# Design review: a minibinder against an Actinomycetota thioredoxin

Target thioredoxin: MAIDVTDATFQVEVLDRSNSVPVIVDLWAPWCEPCKTLGPILEKHCDATNGKVVLAKVNVDENPSISMAFQVQSIPAVFILKDGAVMDGFVGVKPDHAIKEIVEALIPLGEAALQPVAEVALEPEPVVINDDFDNELAGLLPQVKTDEVAKSRYLEILDIMGTEDPRTAGYRRKLTAQLF

Starting minibinder, 67 residues: SPRAQARALPEEVKREFRPVKRAMTRAYLRLLRRKGVPPTPAAMQRLRRAQQRVFLRMFFDLVARNQ

Predicted structure:
Amino acid sequence: MAIDVTDATFQVEVLDRSNSVPVIVDLWAPWCEPCKTLGPILEKHCDATNGKVVLAKVNVDENPSISMAFQVQSIPAVFILKDGAVMDGFVGVKPDHAIKEIVEALIPLGEAALQPVAEVALEPEPVVINDDFDNELAGLLPQVKTDEVAKSRYLEILDIMGTEDPRTAGYRRKLTAQLF
Amino acid sequence: SPRAQARALPEEVKREFRPVKRAMTRAYLRLLRRKGVPPTPAAMQRLRRAQQRVFLRMFFDLVARNQ
Repeated sequence: MAIDVTDATFQVEVLDRSNSVPVIVDLWAPWCEPCKTLGPILEKHCDATNGKVVLAKVNVDENPSISMAFQVQSIPAVFILKDGAVMDGFVGVKPDHAIKEIVEALIPLGEAALQPVAEVALEPEPVVINDDFDNELAGLLPQVKTDEVAKSRYLEILDIMGTEDPRTAGYRRKLTAQLF
Repeated sequence: SPRAQARALPEEVKREFRPVKRAMTRAYLRLLRRKGVPPTPAAMQRLRRAQQRVFLRMFFDLVARNQ
């Protein structure tokens, strides 16, 4: 089923929904005659997917924020979103068979969403620390105030470890204490 | 005015997003380096999609606040 989407509903009806199914965004206006040809073709093929591909129709005259977000220069314009981002799109009218092929290519993404989804926790893999940074940092720390090479290496190791490494904050605090 | 405010919205979001985009790039390149993964076009495309996701969310969060 086609959904009429506005600046106020775009986040929920398109961005959030695209986490589950692909969403085709059809940008149109009442004065755009080619849009009136394309819209029904899109709707027919999306309806045939039984909710696996959703059509969101946006009247750009009434919804300037959506038009600005996608930097629309010409209509009809079509954007295909999945997981909160644009994956494909086109400008202008396409024949029925081309639209059918485009919509059918998206069905596999929607089929995954129609099955019961056990929430797979994206557990970070345990960080396998195959490094000797603890020993190296400990050895450098007494020298960081007086030895610029030691200070530079200490900072380099912290940059390599990054904010994701749970050790980094502690070693930054130790560096600050040693310097000041 | 409403018209001036509407024209300024994309630039306001771009300004706020720029440091986020830079931080995401730096963090991702650090991760690739730690894992020994080169920044291939495919790896960088994953970053671009993540950055667009954040940008669109920020954009429409701001739209929601201005209603």

The binder initially met the target mainly through helix 2, whose L56, F59 and F60 covered a largely hydrophobic patch formed by target F10, Q11, L15, S65, I66, M68 and A69. Around it, polar binder residues reached target Q11, D16 and the backbone of the strand carrying V86. Helix 1 contributed P10, against target M68.

Every structure and binding outcome here was computed, not measured. Each step modified the parent, meaning the best design up to that point.

## Helix 2 on the hydrophobic patch and its polar rim

Step 1 made the substitution F60W in helix 2, where the phenylalanine had rested against target F10, Q11, I66 and A69. Per the model, it probably lowered affinity sharply. No reliable bound arrangement emerged, suggesting that the larger indole ring did not fit among those residues. The parent kept F60.

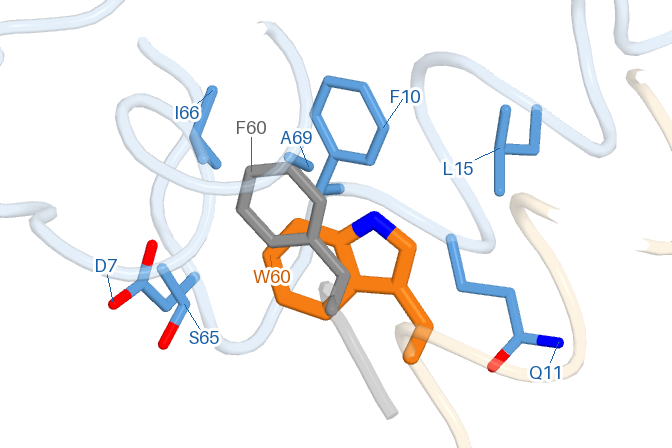
Binder F60W near target F10, Q11, I66 and A69, with the old side chain gray, the new one orange and target residues blue. These views use one predicted model apiece and draw its polar contacts as dashes; the text follows the consensus of the predictions, so the two can differ.

Step 2, D61N, neutralized a helix 2 aspartate that had hydrogen-bonded to target Q11. Predicted binding was roughly preserved. The asparagine made the same bond, so the charge appeared dispensable. The binder also shifted, letting its R33 bond to the backbone of target M161, but the substitution was not adopted.

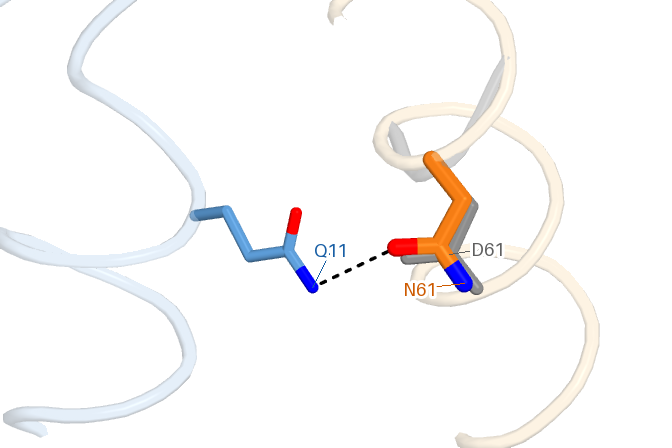
Binder D61N beside target Q11.

Step 3, R57H, replaced a helix 2 arginine that had lain against target Q11 and formed a salt bridge with target D16. The variant was predicted to bind less favorably than the parent and was dropped. In an altered pose, histidine hydrogen-bonded to target Q11 and touched L15. Being shorter and mostly uncharged, it probably could not make up for the lost salt bridge.

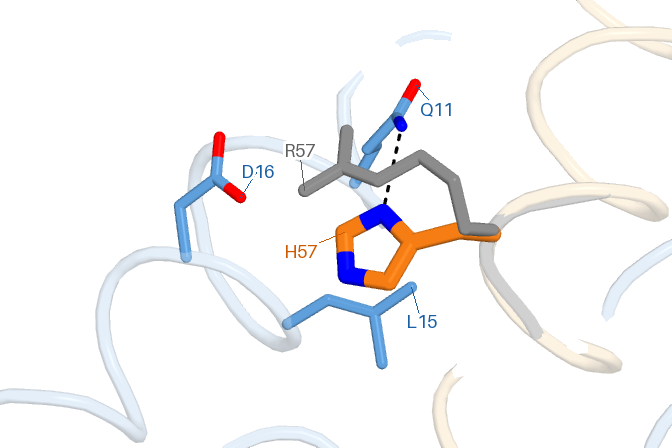
Binder R57H with target Q11, L15 and D16.

Step 4 combined E11R in helix 1, P38E in the connecting loop and F60W. Of the old residues, only F60 had steadily touched the target, at the hydrophobic patch. This form was predicted to grip far less tightly, and it could not be placed with confidence. F60W alone had done the same, so the effect of the other two remained unknown. None was kept.

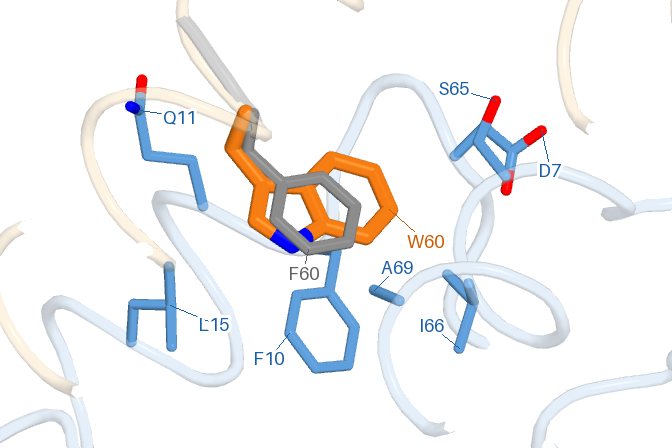
Binder F60W, overlaid on the parent's pose, among target F10, Q11, I66 and A69.

Step 5 introduced Q52K in helix 2, where glutamine had leaned on target V86 and hydrogen-bonded to its backbone. According to the model, affinity probably fell steeply, and Q52 stayed. No dependable complex was found. An amide can both donate and accept hydrogen bonds along a strand, whereas lysine only donates and brings a charge that may have been costly to bury.

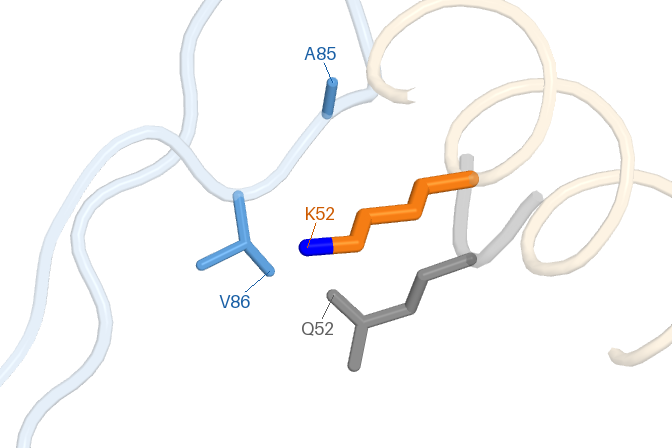
Binder Q52K next to target A85 and V86.

Step 6, F60T, put threonine in place of the ring seated among target F10, Q11, I66 and A69. Computed binding was greatly diminished, with no convincing pose, and the parent stood. A small polar side chain presumably left the patch unfilled. Together with F60W, this suggested a narrow preference for something of phenylalanine's size and character.

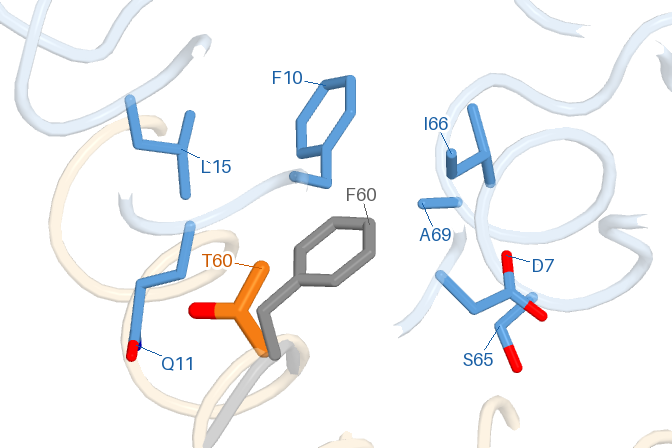
Binder F60T among target F10, Q11, I66 and A69.

Step 7 made F59R at the neighboring phenylalanine, which had covered target S65, M68 and A69. As modelled, the variant bound much less favorably than the parent and was discarded. Its position on the target was uncertain, plausibly because a charged guanidinium group made a poor partner for this mostly nonpolar surface.

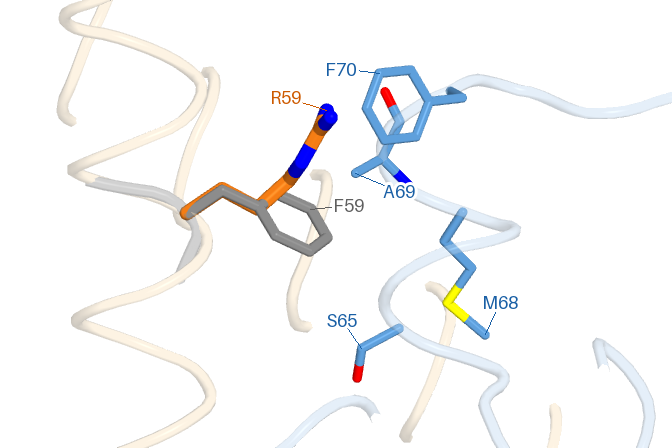
Binder F59R with target S65, M68, A69 and F70.

Step 8, R49K, exchanged a helix 2 arginine that had hydrogen-bonded to the backbone of target K82 and V86. The lysine form was expected to grip about as tightly. It only grazed target A85, implying that those bonds contributed little overall. The parent retained R49.

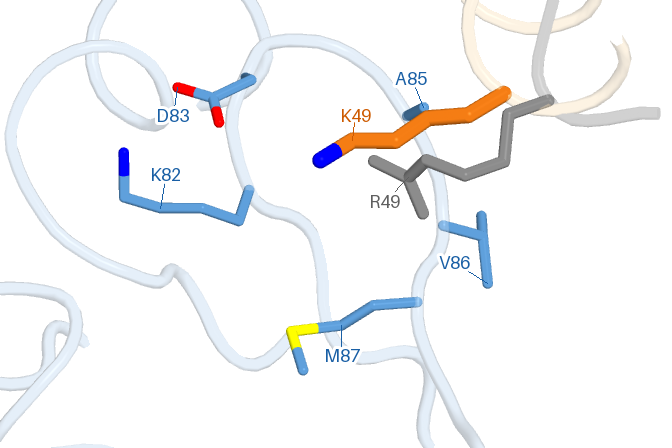
Binder R49K near target K82, A85 and V86.

Step 9, R57A, shortened the arginine that had met target Q11 and D16. Per the model, this probably reduced affinity, and it was not carried forward. Alanine scarcely reached target Q11. As the binder moved, its A6 met target M68, while its R49 and D61 lost hydrogen bonds to target K82 and Q11, respectively. As with histidine, the loss of arginine's reach and charge was a likely cause.

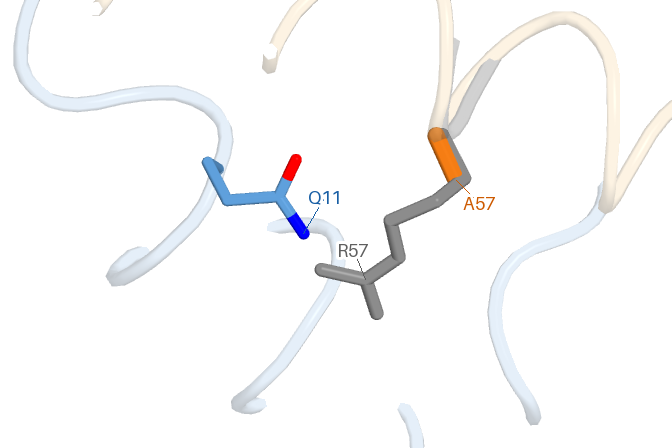
Binder R57A beside target Q11.

## The C-terminal tip and the contacts along helix 1

Step 10 made Q67L at the binder's last residue, which had rested on A8 in a target loop. Predicted binding was enhanced, and the variant became the parent. Leucine touched the same alanine in a shifted pose. A nonpolar side chain may have suited that methyl group better, although the contacts alone did not explain the gain.

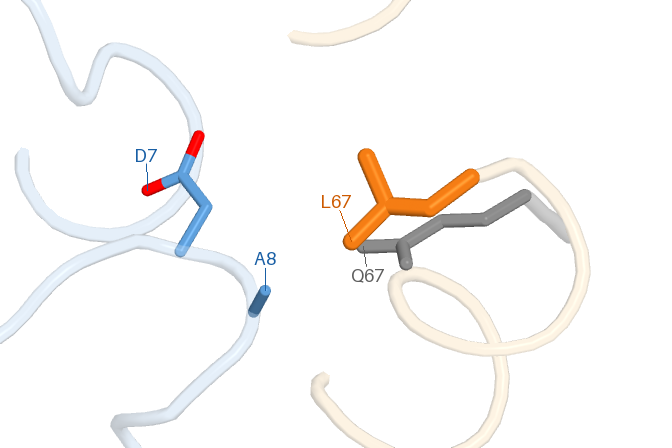
Binder Q67L with target D7 and A8.

Step 11 joined A6Y and L32V in helix 1 with R57V in helix 2. In this parent, binder A6 sat against target P64, L32 brushed target I129, and R57 only skimmed target Q11 and L15. The variant was computed to bind far less favorably and was set aside. With no trustworthy pose, the cause was unclear. Tyrosine's bulk and valine's poor helix propensity were both candidates.

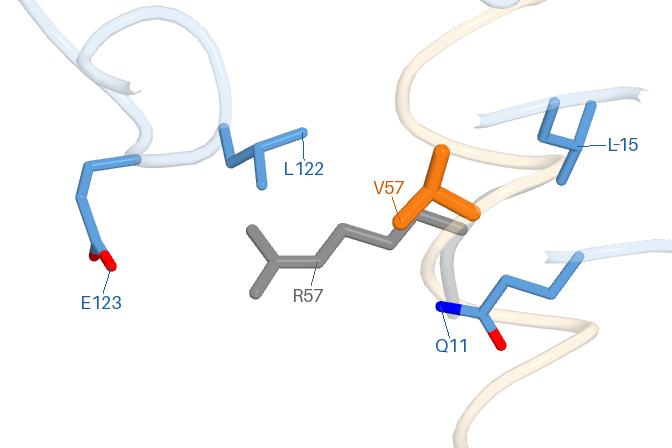
Binder R57V with target Q11, L15, L122 and E123.

Step 12, L31R, changed a helix 1 leucine that had no lasting target contact. The modelled arginine form held the target about as tightly, so the parent was unchanged. In a new pose, the arginine bonded to the backbone of target A121 and E123 and formed a salt bridge with E125. Binder M24 also reached target V127, and binder Y28 reached target L122 and P124. The cost of stripping water from the polar groups may have offset these additions.

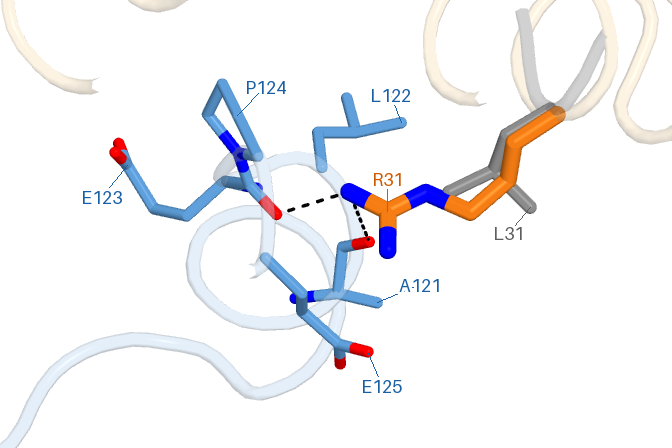
Binder R31, from L31R, along target A121 to E125.

Step 13 introduced P10Y in helix 1, where proline had touched target M68. By the model's estimate, affinity probably rose greatly, and this became the parent. Tyrosine covered both target M68 and A69. The binder resettled, bringing its R7 onto target M68 and its F60 onto target S65, while its F59 left target M68 and its V63 left target D7. The aromatic ring likely extended the hydrophobic interface, though removing proline may also have changed the helix.

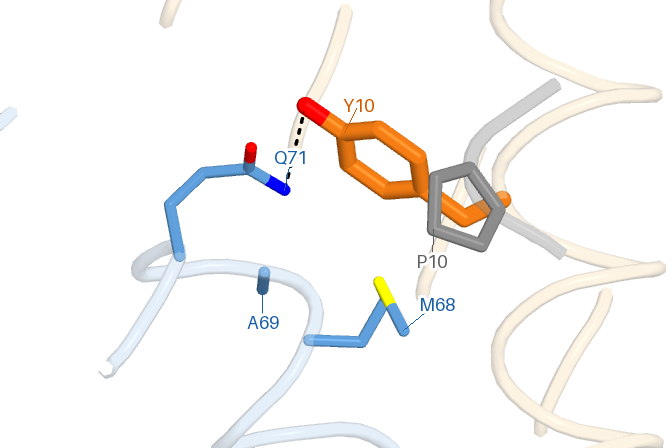
Binder P10Y against target M68, A69 and Q71.

Step 14, R26I, replaced a helix 1 arginine with no regular partner on the target. Computed binding was essentially preserved, and R26 stayed. Isoleucine found target I160, and a shift brought binder A6 against target S65. These peripheral contacts apparently added little.

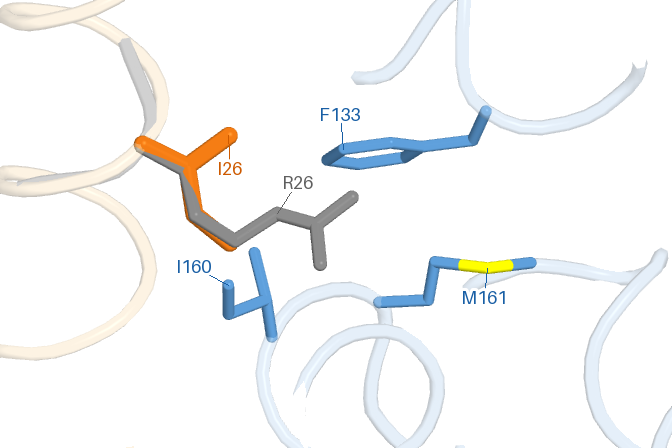
Binder R26I near target F133, I160 and M161.

Step 15, A6L, enlarged the helix 1 alanine next to target P64. The variant was predicted to bind less favorably than the parent and was not kept. Leucine touched target P64, S65 and M68, and the repositioned helix picked up target L122, V127 and I129. However, binder Y10 lost target A69, so the extra bulk may have pried a more valuable contact loose.

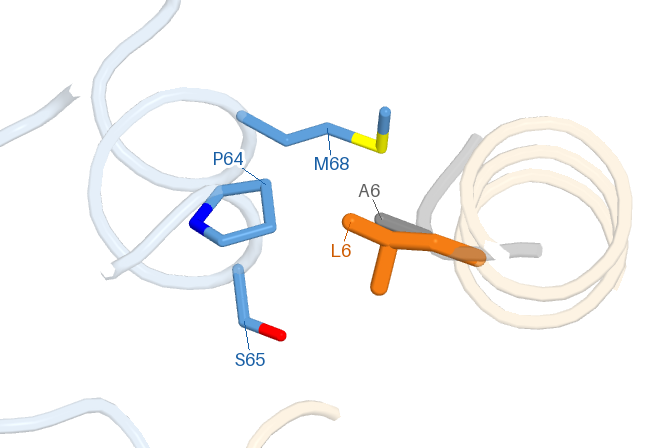
Binder A6L with target P64, S65 and M68.

## The target strand at V86 and the surface around A69

Step 16 combined A6G and R22Y in helix 1 with Q52T. Binder A6 had touched target P64, R22 had lacked a steady partner, and Q52 had bonded to the backbone of target V86. This form was predicted to grip far less tightly and was dropped. Threonine still touched target V86 but lost the hydrogen bond, glycine only brushed target S65 and M68, and tyrosine stayed unengaged. A shift put binder L29 on target E156. The missing bond was a plausible cause, but glycine could also have loosened helix 1.

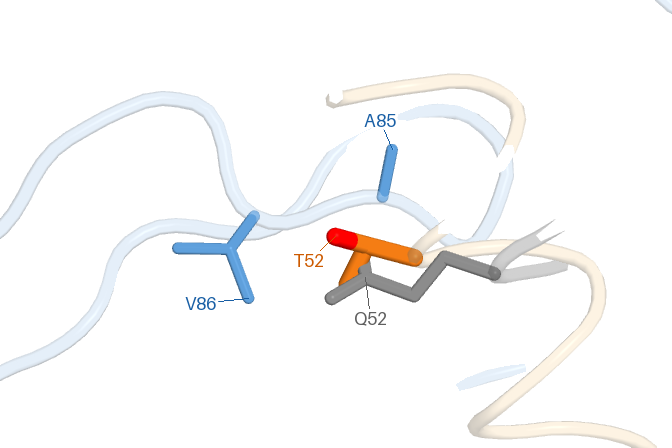
Binder Q52T beside target A85 and V86.

Step 17 made Y10M and R34Q in helix 1 and L56F in helix 2. Binder Y10 had covered target M68 and A69, R34 had met target V127, and L56 had met target L15. Per the model, affinity probably changed little, and the parent remained. In an adjusted pose, methionine kept only target M68 and glutamine made no steady contact, while phenylalanine spread across target L15, A69, F70 and V86. Binder R49 also gained target K82 and A85. Gains and losses may have cancelled, but none of these substitutions was tested alone.

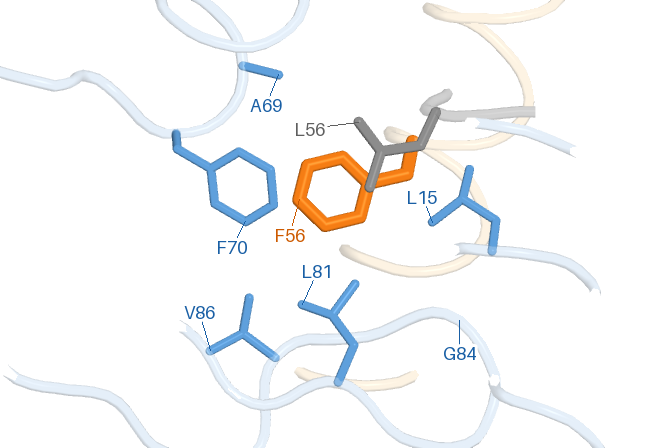
Binder L56F among target L15, A69, F70 and V86.

Step 18 combined Y10F and A23R in helix 1 with Q52N. Binder Y10 had lain on target M68 and A69, A23 had no stable contact, and Q52 had bonded to target V86. Predicted binding was enhanced, and all three were carried forward. Phenylalanine covered target M68, A69 and Q71, arginine reached target E164, and asparagine kept the backbone bond to target V86 while touching A85. The pose moved, placing binder M24 on target V127 and binder Y28 against target L122, with a hydrogen bond to its backbone. Keeping the ring and the amide while broadening the interface may have helped, but no single substitution could be credited.

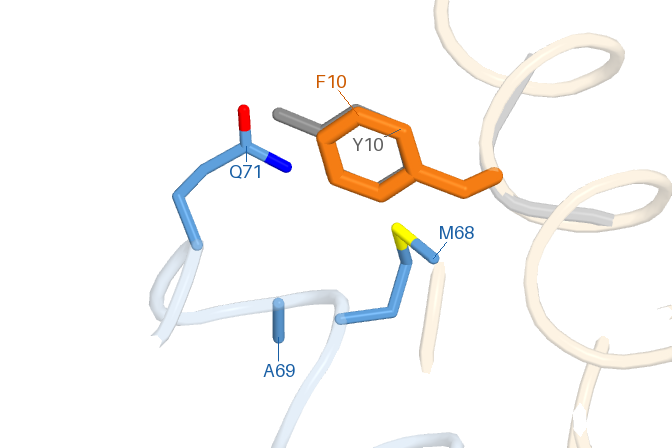
Binder Y10F against target M68, A69 and Q71.

## The interface as a whole

The best design came from step 18. It differed from the start by P10F, A23R, Q52N and Q67L and was predicted to bind far better, with a confidently modelled interface.

Final sequence: SPRAQARALFEEVKREFRPVKRRMTRAYLRLLRRKGVPPTPAAMQRLRRAQNRVFLRMFFDLVARNL

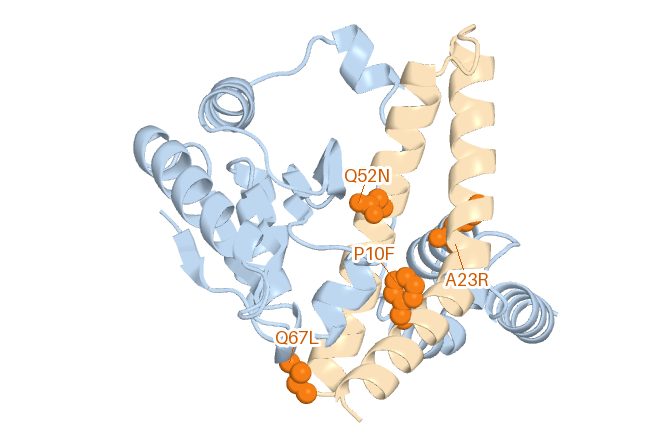
The final complex, with the target pale blue, the binder pale orange and side chains that differ from the start as orange spheres.

The predictions favored a hydrophobic center built on binder F59 and F60, over the target surface running from F10 and L15 to S65, I66 and A69. They also favored an aromatic ring at binder position 10 against target M68 and A69, and leucine at binder position 67 against target A8. Binder position 56 accepted leucine or, in one combination, phenylalanine.

At the rim, they favored an amide at binder position 52 that could bond to the backbone of target V86, arginine at 57 near target Q11 and D16, and alanine at 6 beside target P64. Binder positions 26, 31, 49 and 61 tolerated the substitutions tried, and extra peripheral contacts alone did not reliably improve computed binding.

By these predictions, the choices to avoid in the binder were tryptophan or threonine at 60, a positive charge at 52 or 59, shorter uncharged residues at 57, and added bulk at 6.